The target was a toprim domain-containing protein from Erysipelotrichales: MKNNNSRTLHVFESTIDLLSYLTLEKRKDSIFHRDNYLSIDGATLIGKSITNSTLPVALDHFLNKNDIRTIKLHLDNDRAGKDTTKIIYHHLHEQYEIQDCSPKKYKDVNEQLVKTDVKNHQIRIQ

The starting binder was this nanobody, numbered sequentially along its chain: QVQLVETGGGLVQPGGSLKLSCAASGSISDFHSTGWYRQAPGKQRELVATMRRGRPPYSEDSVKGRFTISRDNAKNTVYLQMNSLKPEDTAVYYCNAWAASGTAEDYWGQGTQVTVSS

Folding the sequences together gives this model.
């Protein structure tokens, strides 16, 4: 998803996490799709050294085609997601403002949505 | 604080060329991004081309191969060379610039009209 009126990019590990995030944001605010949104469709572990790592191809291509200032990372709260966050920070922190927005209490954004829905449904039944 | 002034617009026939200039009142070497946007009547403003620090120049697919962005830091000027102009390129063209993180301020010119008509 692209919005030429925004310099903010949200990055997700999967399309499901991206769509889950947009659902959670719509609940807070009736206006969603205000920024740019990208799924990188996977995560990368740091192998021998972070200096040998490469930026995810989808992210690099998006940044080449779009005028971005701030990158908000919503990667999974696991080893691969944390490593991918470190890789992105290593390559981009001098050119972009990088914010780690990964879920704190949940494995990923989709789990956050699902568990929030179950809680809200239980409240309404009572 | 920084002013951007676009020049070089006008009326041109299809297939013609124009070169837009955007003169800045301050140093453009301090900007992370300098670029050109356009807005046709009744449409939203759209990115045309941009130069960002550390990235290759970019042009949108609709103008790729026809429009080229460049800059001259000594003259504090950003250019848009427009070749093989088409009626659908008719719009007001705006220069834009913004600095790296730590400032939220975008700078916009007031625009220059480009009209492509026979």

Every structure and outcome here is a prediction from a structural model, and none was verified by measurement.

## Alanine 100

The variant with alanine 100 to leucine, in the binder's CDR3, was predicted to enhance affinity. Alanine had made no lasting contact, whereas leucine rested against the target's Gln95 and Tyr96. The longer hydrophobic side chain probably reached a surface that a methyl group could not. This variant became the baseline.

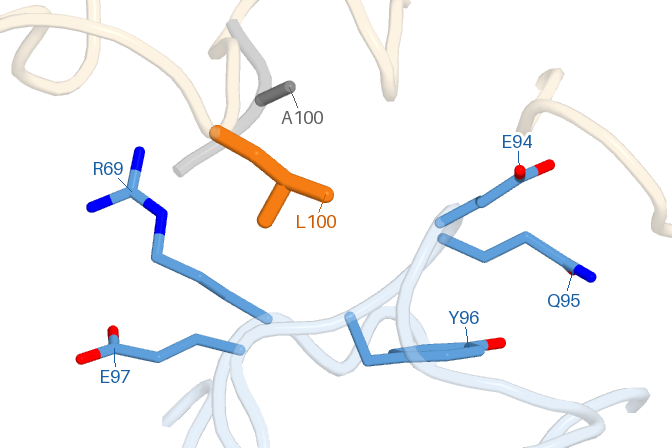
Alanine 100 to leucine, with the old side chain in gray, the new one in orange, and target residues including Gln95 and Tyr96 in blue. The close-ups each come from a single predicted structure, whose polar contacts are dashed; the description keeps to bonds found in a majority of the models.

## Threonine 50 and tyrosine 58

The computed outcome of threonine 50 to proline with tyrosine 58 to asparagine, both in CDR2, was no real change in binding. Position 50 only grazed the target either way. Tyr58 had leaned on the target's Asn64 and Lys65; asparagine kept the first contact and added a hydrogen bond to that residue's backbone.

Elsewhere, the binder's Asp61 gained a salt bridge to target Lys65, but the binder's Lys64 brought a like charge close, and its His32 let go of target Gln95. Gains and losses may have cancelled, and neither swap was kept.

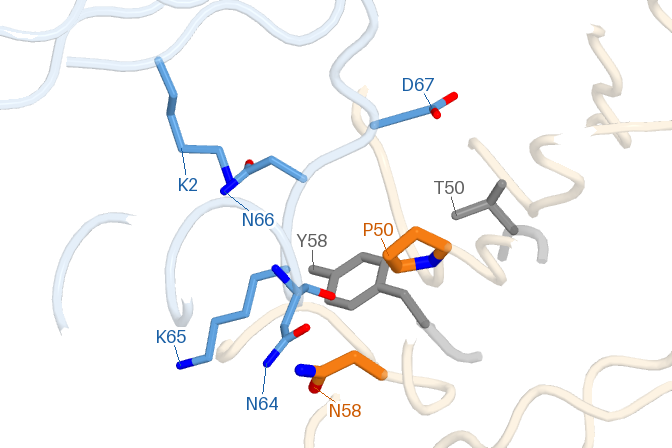
Tyrosine 58 to asparagine and threonine 50 to proline, near target Asn64, Lys65, Asn66 and Asp67.

## Threonine 103

Under the threonine 103 to glycine variant, interaction with the target was expected to be essentially unaffected. Neither residue made a persistent contact from this CDR3 position, so removing the side chain apparently cost little. The baseline kept threonine.

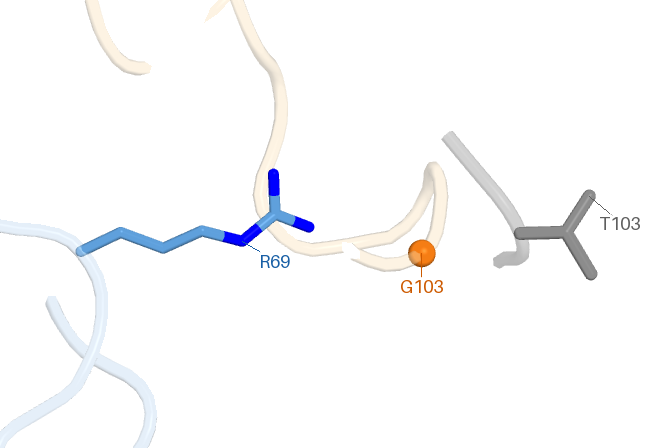
Threonine 103 to glycine, shown with target Arg69.

## Arginine 55 and tryptophan 98

Applied together, arginine 55 to valine in CDR2 and tryptophan 98 to tyrosine in CDR3 were predicted to be highly detrimental to binding. Consider how much Arg55 had been doing on the target: it formed a salt bridge with Asp60, hydrogen-bonded to that residue's backbone and to Asn64 and Tyr96, and lay against Leu63. Trp98 had covered target Arg7, Asp67, Ile68 and Arg69, with a hydrogen bond to Asp67.

The variant could not be placed reliably on the target, and the blame could not be divided between the swaps. Both were dropped.

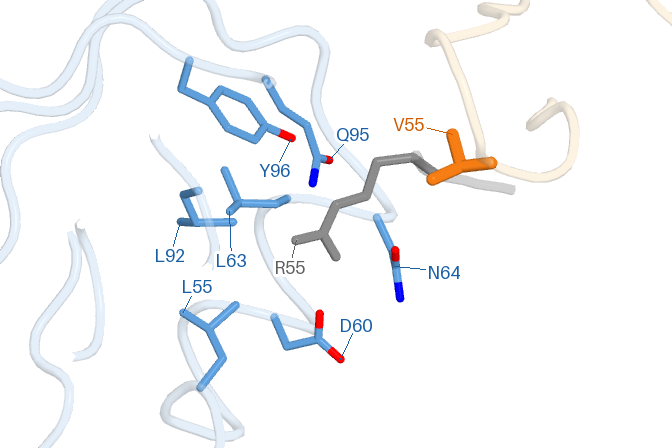
Arginine 55 to valine, laid onto the baseline's pose near target Asp60, Leu63, Asn64 and Tyr96.

## Arginine 55 to tyrosine

The variant with arginine 55 to tyrosine alone was modelled as affinity-lowering. No dependable bound arrangement emerged, so its contacts were unknown. Tyrosine can pack and donate a hydrogen bond, but it lacks the positive charge that had paired with target Asp60, a plausible reason for the loss. Arginine stayed.

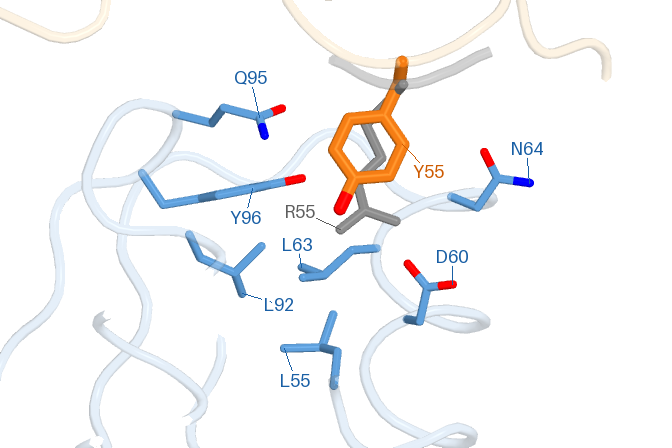
Arginine 55 to tyrosine, with target Asp60, Leu63, Asn64 and Tyr96.

## Aspartate 106

The predicted outcome of aspartate 106 to lysine, in CDR3, was a large loss of binding. Aspartate had formed salt bridges with the target's Arg7 and Arg69, while the variant found no convincing fit. Reversing the charge presumably turned two attractions into repulsions. The baseline stood.

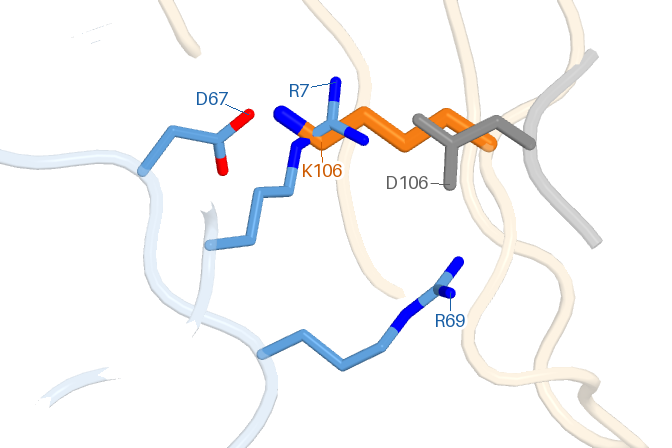
Aspartate 106 to lysine, superimposed on the baseline's pose beside target Arg7, Asp67 and Arg69.

## Arginine 55 to histidine

With arginine 55 swapped to histidine, interaction with the target was expected to be disfavoured. The binder's placement became uncertain. Histidine is shorter than arginine and mostly uncharged at neutral pH, so it probably could not tie together the target's Asp60, Asn64 and Tyr96. The swap was set aside.

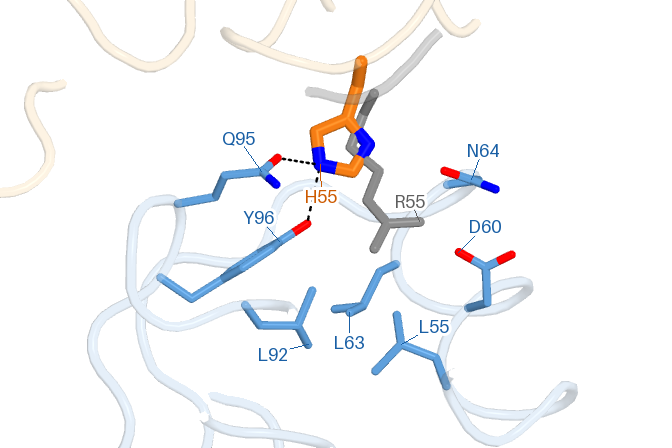
Arginine 55 to histidine, near target Asp60, Asn64 and Tyr96.

## Arginine 55 to isoleucine

In this binder, arginine 55 to isoleucine was predicted to harm binding severely. There was no trustworthy complex to inspect. Isoleucine might seem a fair partner for target Leu63, but its side chain offers neither charge nor hydrogen bonds, and the loss of arginine's polar contacts likely mattered more. The baseline was unchanged.

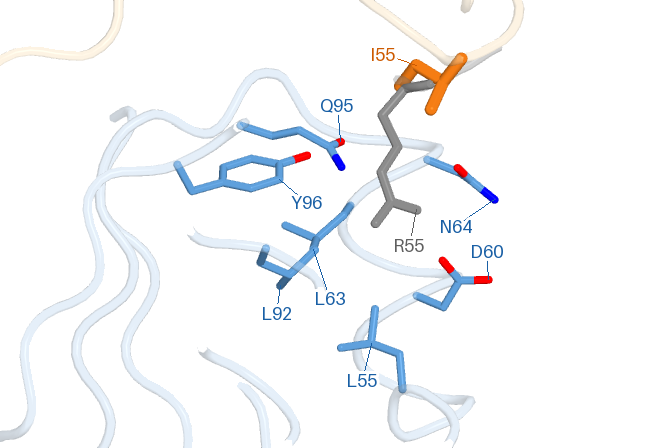
Arginine 55 to isoleucine, laid onto the baseline's pose with target Asp60, Leu63 and Tyr96.

## Asparagine 96

The variant with asparagine 96 to aspartate, in the binder's CDR3, came out with lower predicted affinity. A hydrogen bond to target Arg7 became a salt bridge, and the binder's Leu100 picked up target Glu97. So why the loss? The new carboxylate also sat near the target's Asp67, and that repulsion may have outweighed the gains. Asparagine was retained.

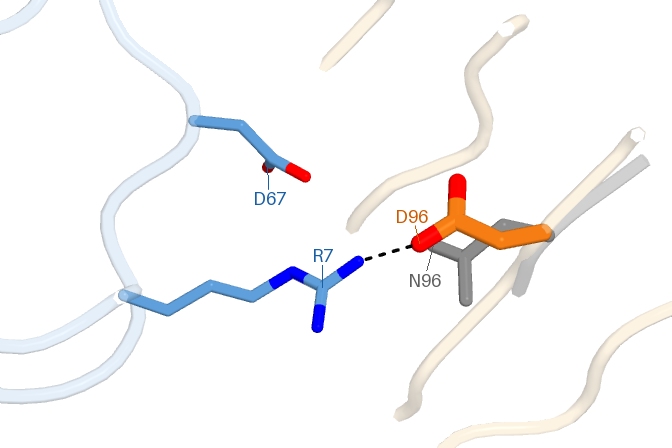
Asparagine 96 to aspartate, with target Arg7 and Asp67.

## Tyrosine 58

The modelled outcome of tyrosine 58 to leucine was a gain in binding. Where tyrosine had touched the target's Asn64 and Lys65, leucine lay along Lys65, Asn66 and Asp67, where a helix runs into a loop. The binder's His32 moved from target Gln95 to the Glu94 backbone, its Ser33 switched from target Asp67 to Arg69, and its Gln44 gained a hydrogen bond to target Asn5.

The smaller side chain may have let the whole interface settle more comfortably. Leu58 joined Leu100 in the baseline.

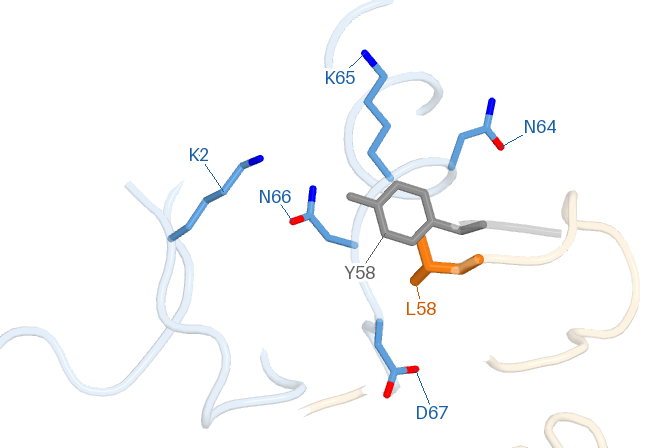
Tyrosine 58 to leucine, beside target Asn64, Lys65, Asn66 and Asp67.

## Leucines 58 and 100

Under the variant combining leucine 58 to methionine and leucine 100 to serine, binding was expected to be strongly disfavoured. Leu58 had spanned target Lys65 to Asp67, and Leu100 by then spanned target Glu94 to Glu97. The variant had no well-defined position. Small, polar serine plausibly gave up useful packing, though methionine's share could not be separated. Both leucines stayed.

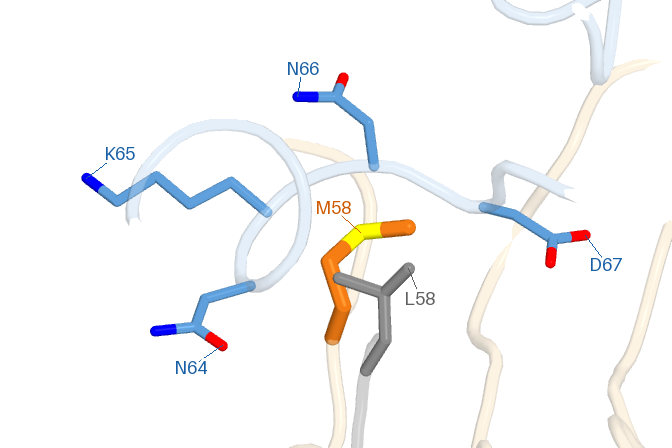
Leucine 58 to methionine, with target residues Asn64 through Asp67.

## Arginine 55 and asparagine 96

Applied as a pair, arginine 55 to methionine and asparagine 96 to tyrosine were predicted to be detrimental to binding. The binder shifted, and Met55 rested on target Gln95 and Tyr96 without arginine's polar bonds. The binder's new Tyr96 touched and hydrogen-bonded to target Asp67, whereas asparagine had bonded to Arg69 in this baseline.

Several other hydrogen bonds came and went. Losing the arginine network was a likely contributor, though not an isolated one, and neither swap went forward.

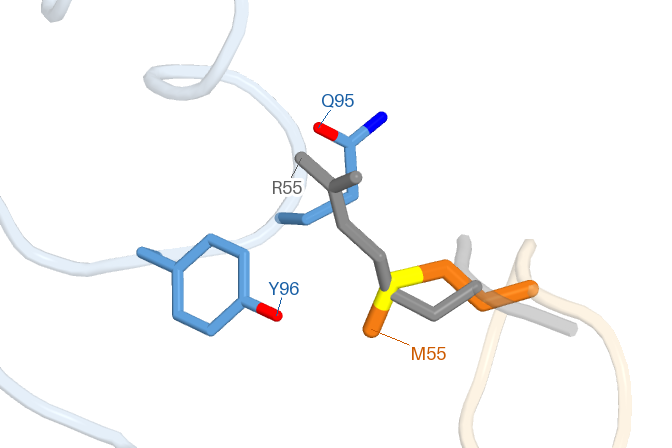
Arginine 55 to methionine near target Gln95 and Tyr96, with the old binder laid onto the new pose.

## Glycine 54 and alanine 104

The variant with glycine 54 to tyrosine in CDR2 and alanine 104 to valine in CDR3 was modelled as strongly affinity-enhancing. Glycine had only brushed target Gln95, and tyrosine settled against it. Likewise, alanine had hardly reached target Glu97, while valine engaged both Glu97 and Arg69.

The binder's His32 also regained target Gln95 and its Asn96 returned from target Arg69 to Arg7, although its Ser33 and Leu100 lost target Arg69 and Glu94, respectively. Filling underused space probably helped, but neither swap could be credited alone. Both entered the baseline.

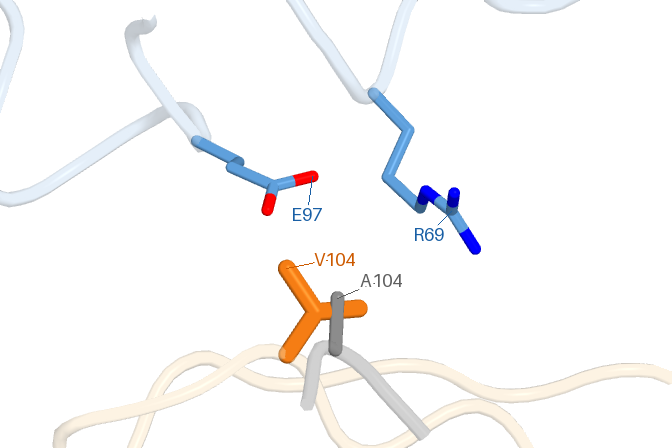
Alanine 104 to valine, with target Arg69 and Glu97.

## Arginine 55 and aspartate 106

The computed outcome of arginine 55 to asparagine with aspartate 106 to glutamine was a steep loss of binding. The original residues had made salt bridges to target Asp60 and to target Arg7 and Arg69, respectively. Neutral amides cannot reproduce these, which may explain why no reliable complex emerged. The baseline held.

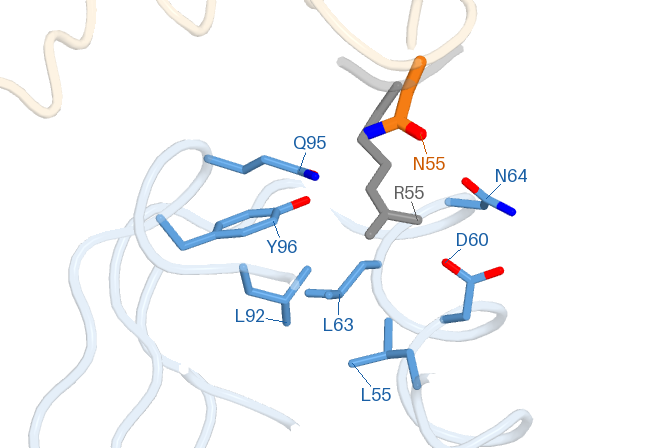
Arginine 55 to asparagine, superimposed on the baseline's pose near target Asp60, Asn64 and Tyr96.

## Valine 104

With valine 104 swapped to isoleucine, interaction with the target was expected to stay about the same. Both side chains sat against the target's Arg69 and Glu97, so the extra carbon seemingly found nothing more to do. Valine remained.

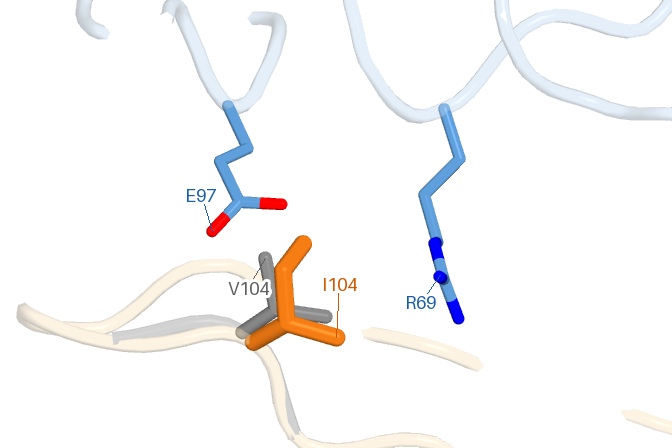
Valine 104 to isoleucine, beside target Arg69 and Glu97.

## Arginine 55 and leucine 100

Applied to this binder, arginine 55 to serine with leucine 100 to tryptophan was predicted to be very damaging to binding. Serine scarcely reached target Asn64 and Tyr96 and lost Asp60 altogether. Tryptophan kept leucine's contacts with target Tyr96 and Glu97 and added hydrogen bonds to the backbones of His93 and Tyr96.

The binder's Ser33 and Asn96 gained bonds to target Arg69, but its Leu47, Pro56 and Val104 each lost packing. The missing arginine probably dominated, although tryptophan was never tried alone. Neither swap was kept.

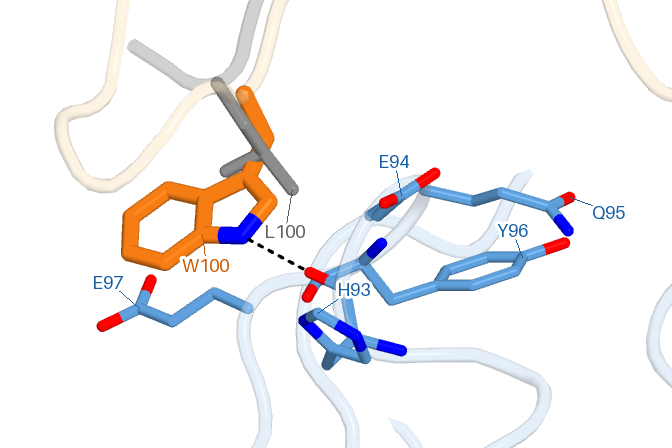
Leucine 100 to tryptophan, with target residues His93 through Glu97.

## What the target wanted

The best design carried glycine 54 to tyrosine, tyrosine 58 to leucine, alanine 100 to leucine and alanine 104 to valine. Its interface was confidently modelled, and its predicted binding was far better than that of the starting nanobody.

Its sequence was: QVQLVETGGGLVQPGGSLKLSCAASGSISDFHSTGWYRQAPGKQRELVATMRRYRPPLSEDSVKGRFTISRDNAKNTVYLQMNSLKPEDTAVYYCNAWALSGTVEDYWGQGTQVTVSS

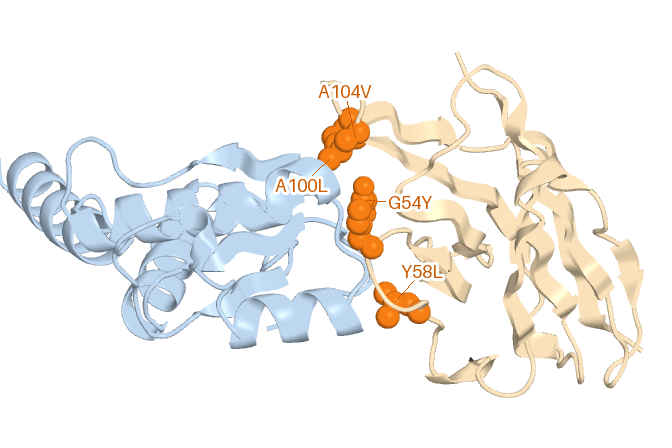
The whole final complex, with the target in pale blue, the binder in pale orange and the changed side chains as orange spheres.

So what did the predictions favour? First, two charged anchors on the binder: arginine at 55, facing target Asp60, Asn64 and Tyr96, and aspartate at 106, facing target Arg7 and Arg69. Alongside these, the binder's Arg52 bonded to the target backbone and its Trp98 lay on target Arg69, though neither was tested alone.

Second, they favoured packing around those anchors: leucine at 58 along target Lys65 to Asp67, leucine at 100 on target Tyr96 and Glu97, and, as a pair, tyrosine at 54 on target Gln95 with valine at 104 on target Arg69 and Glu97. Isoleucine served about as well at 104.

The changes to avoid, by these predictions, were replacing the binder's Arg55, reversing the charge at 106, and putting an acid at 96, where a salt bridge to target Arg7 came with a like charge next door at Asp67.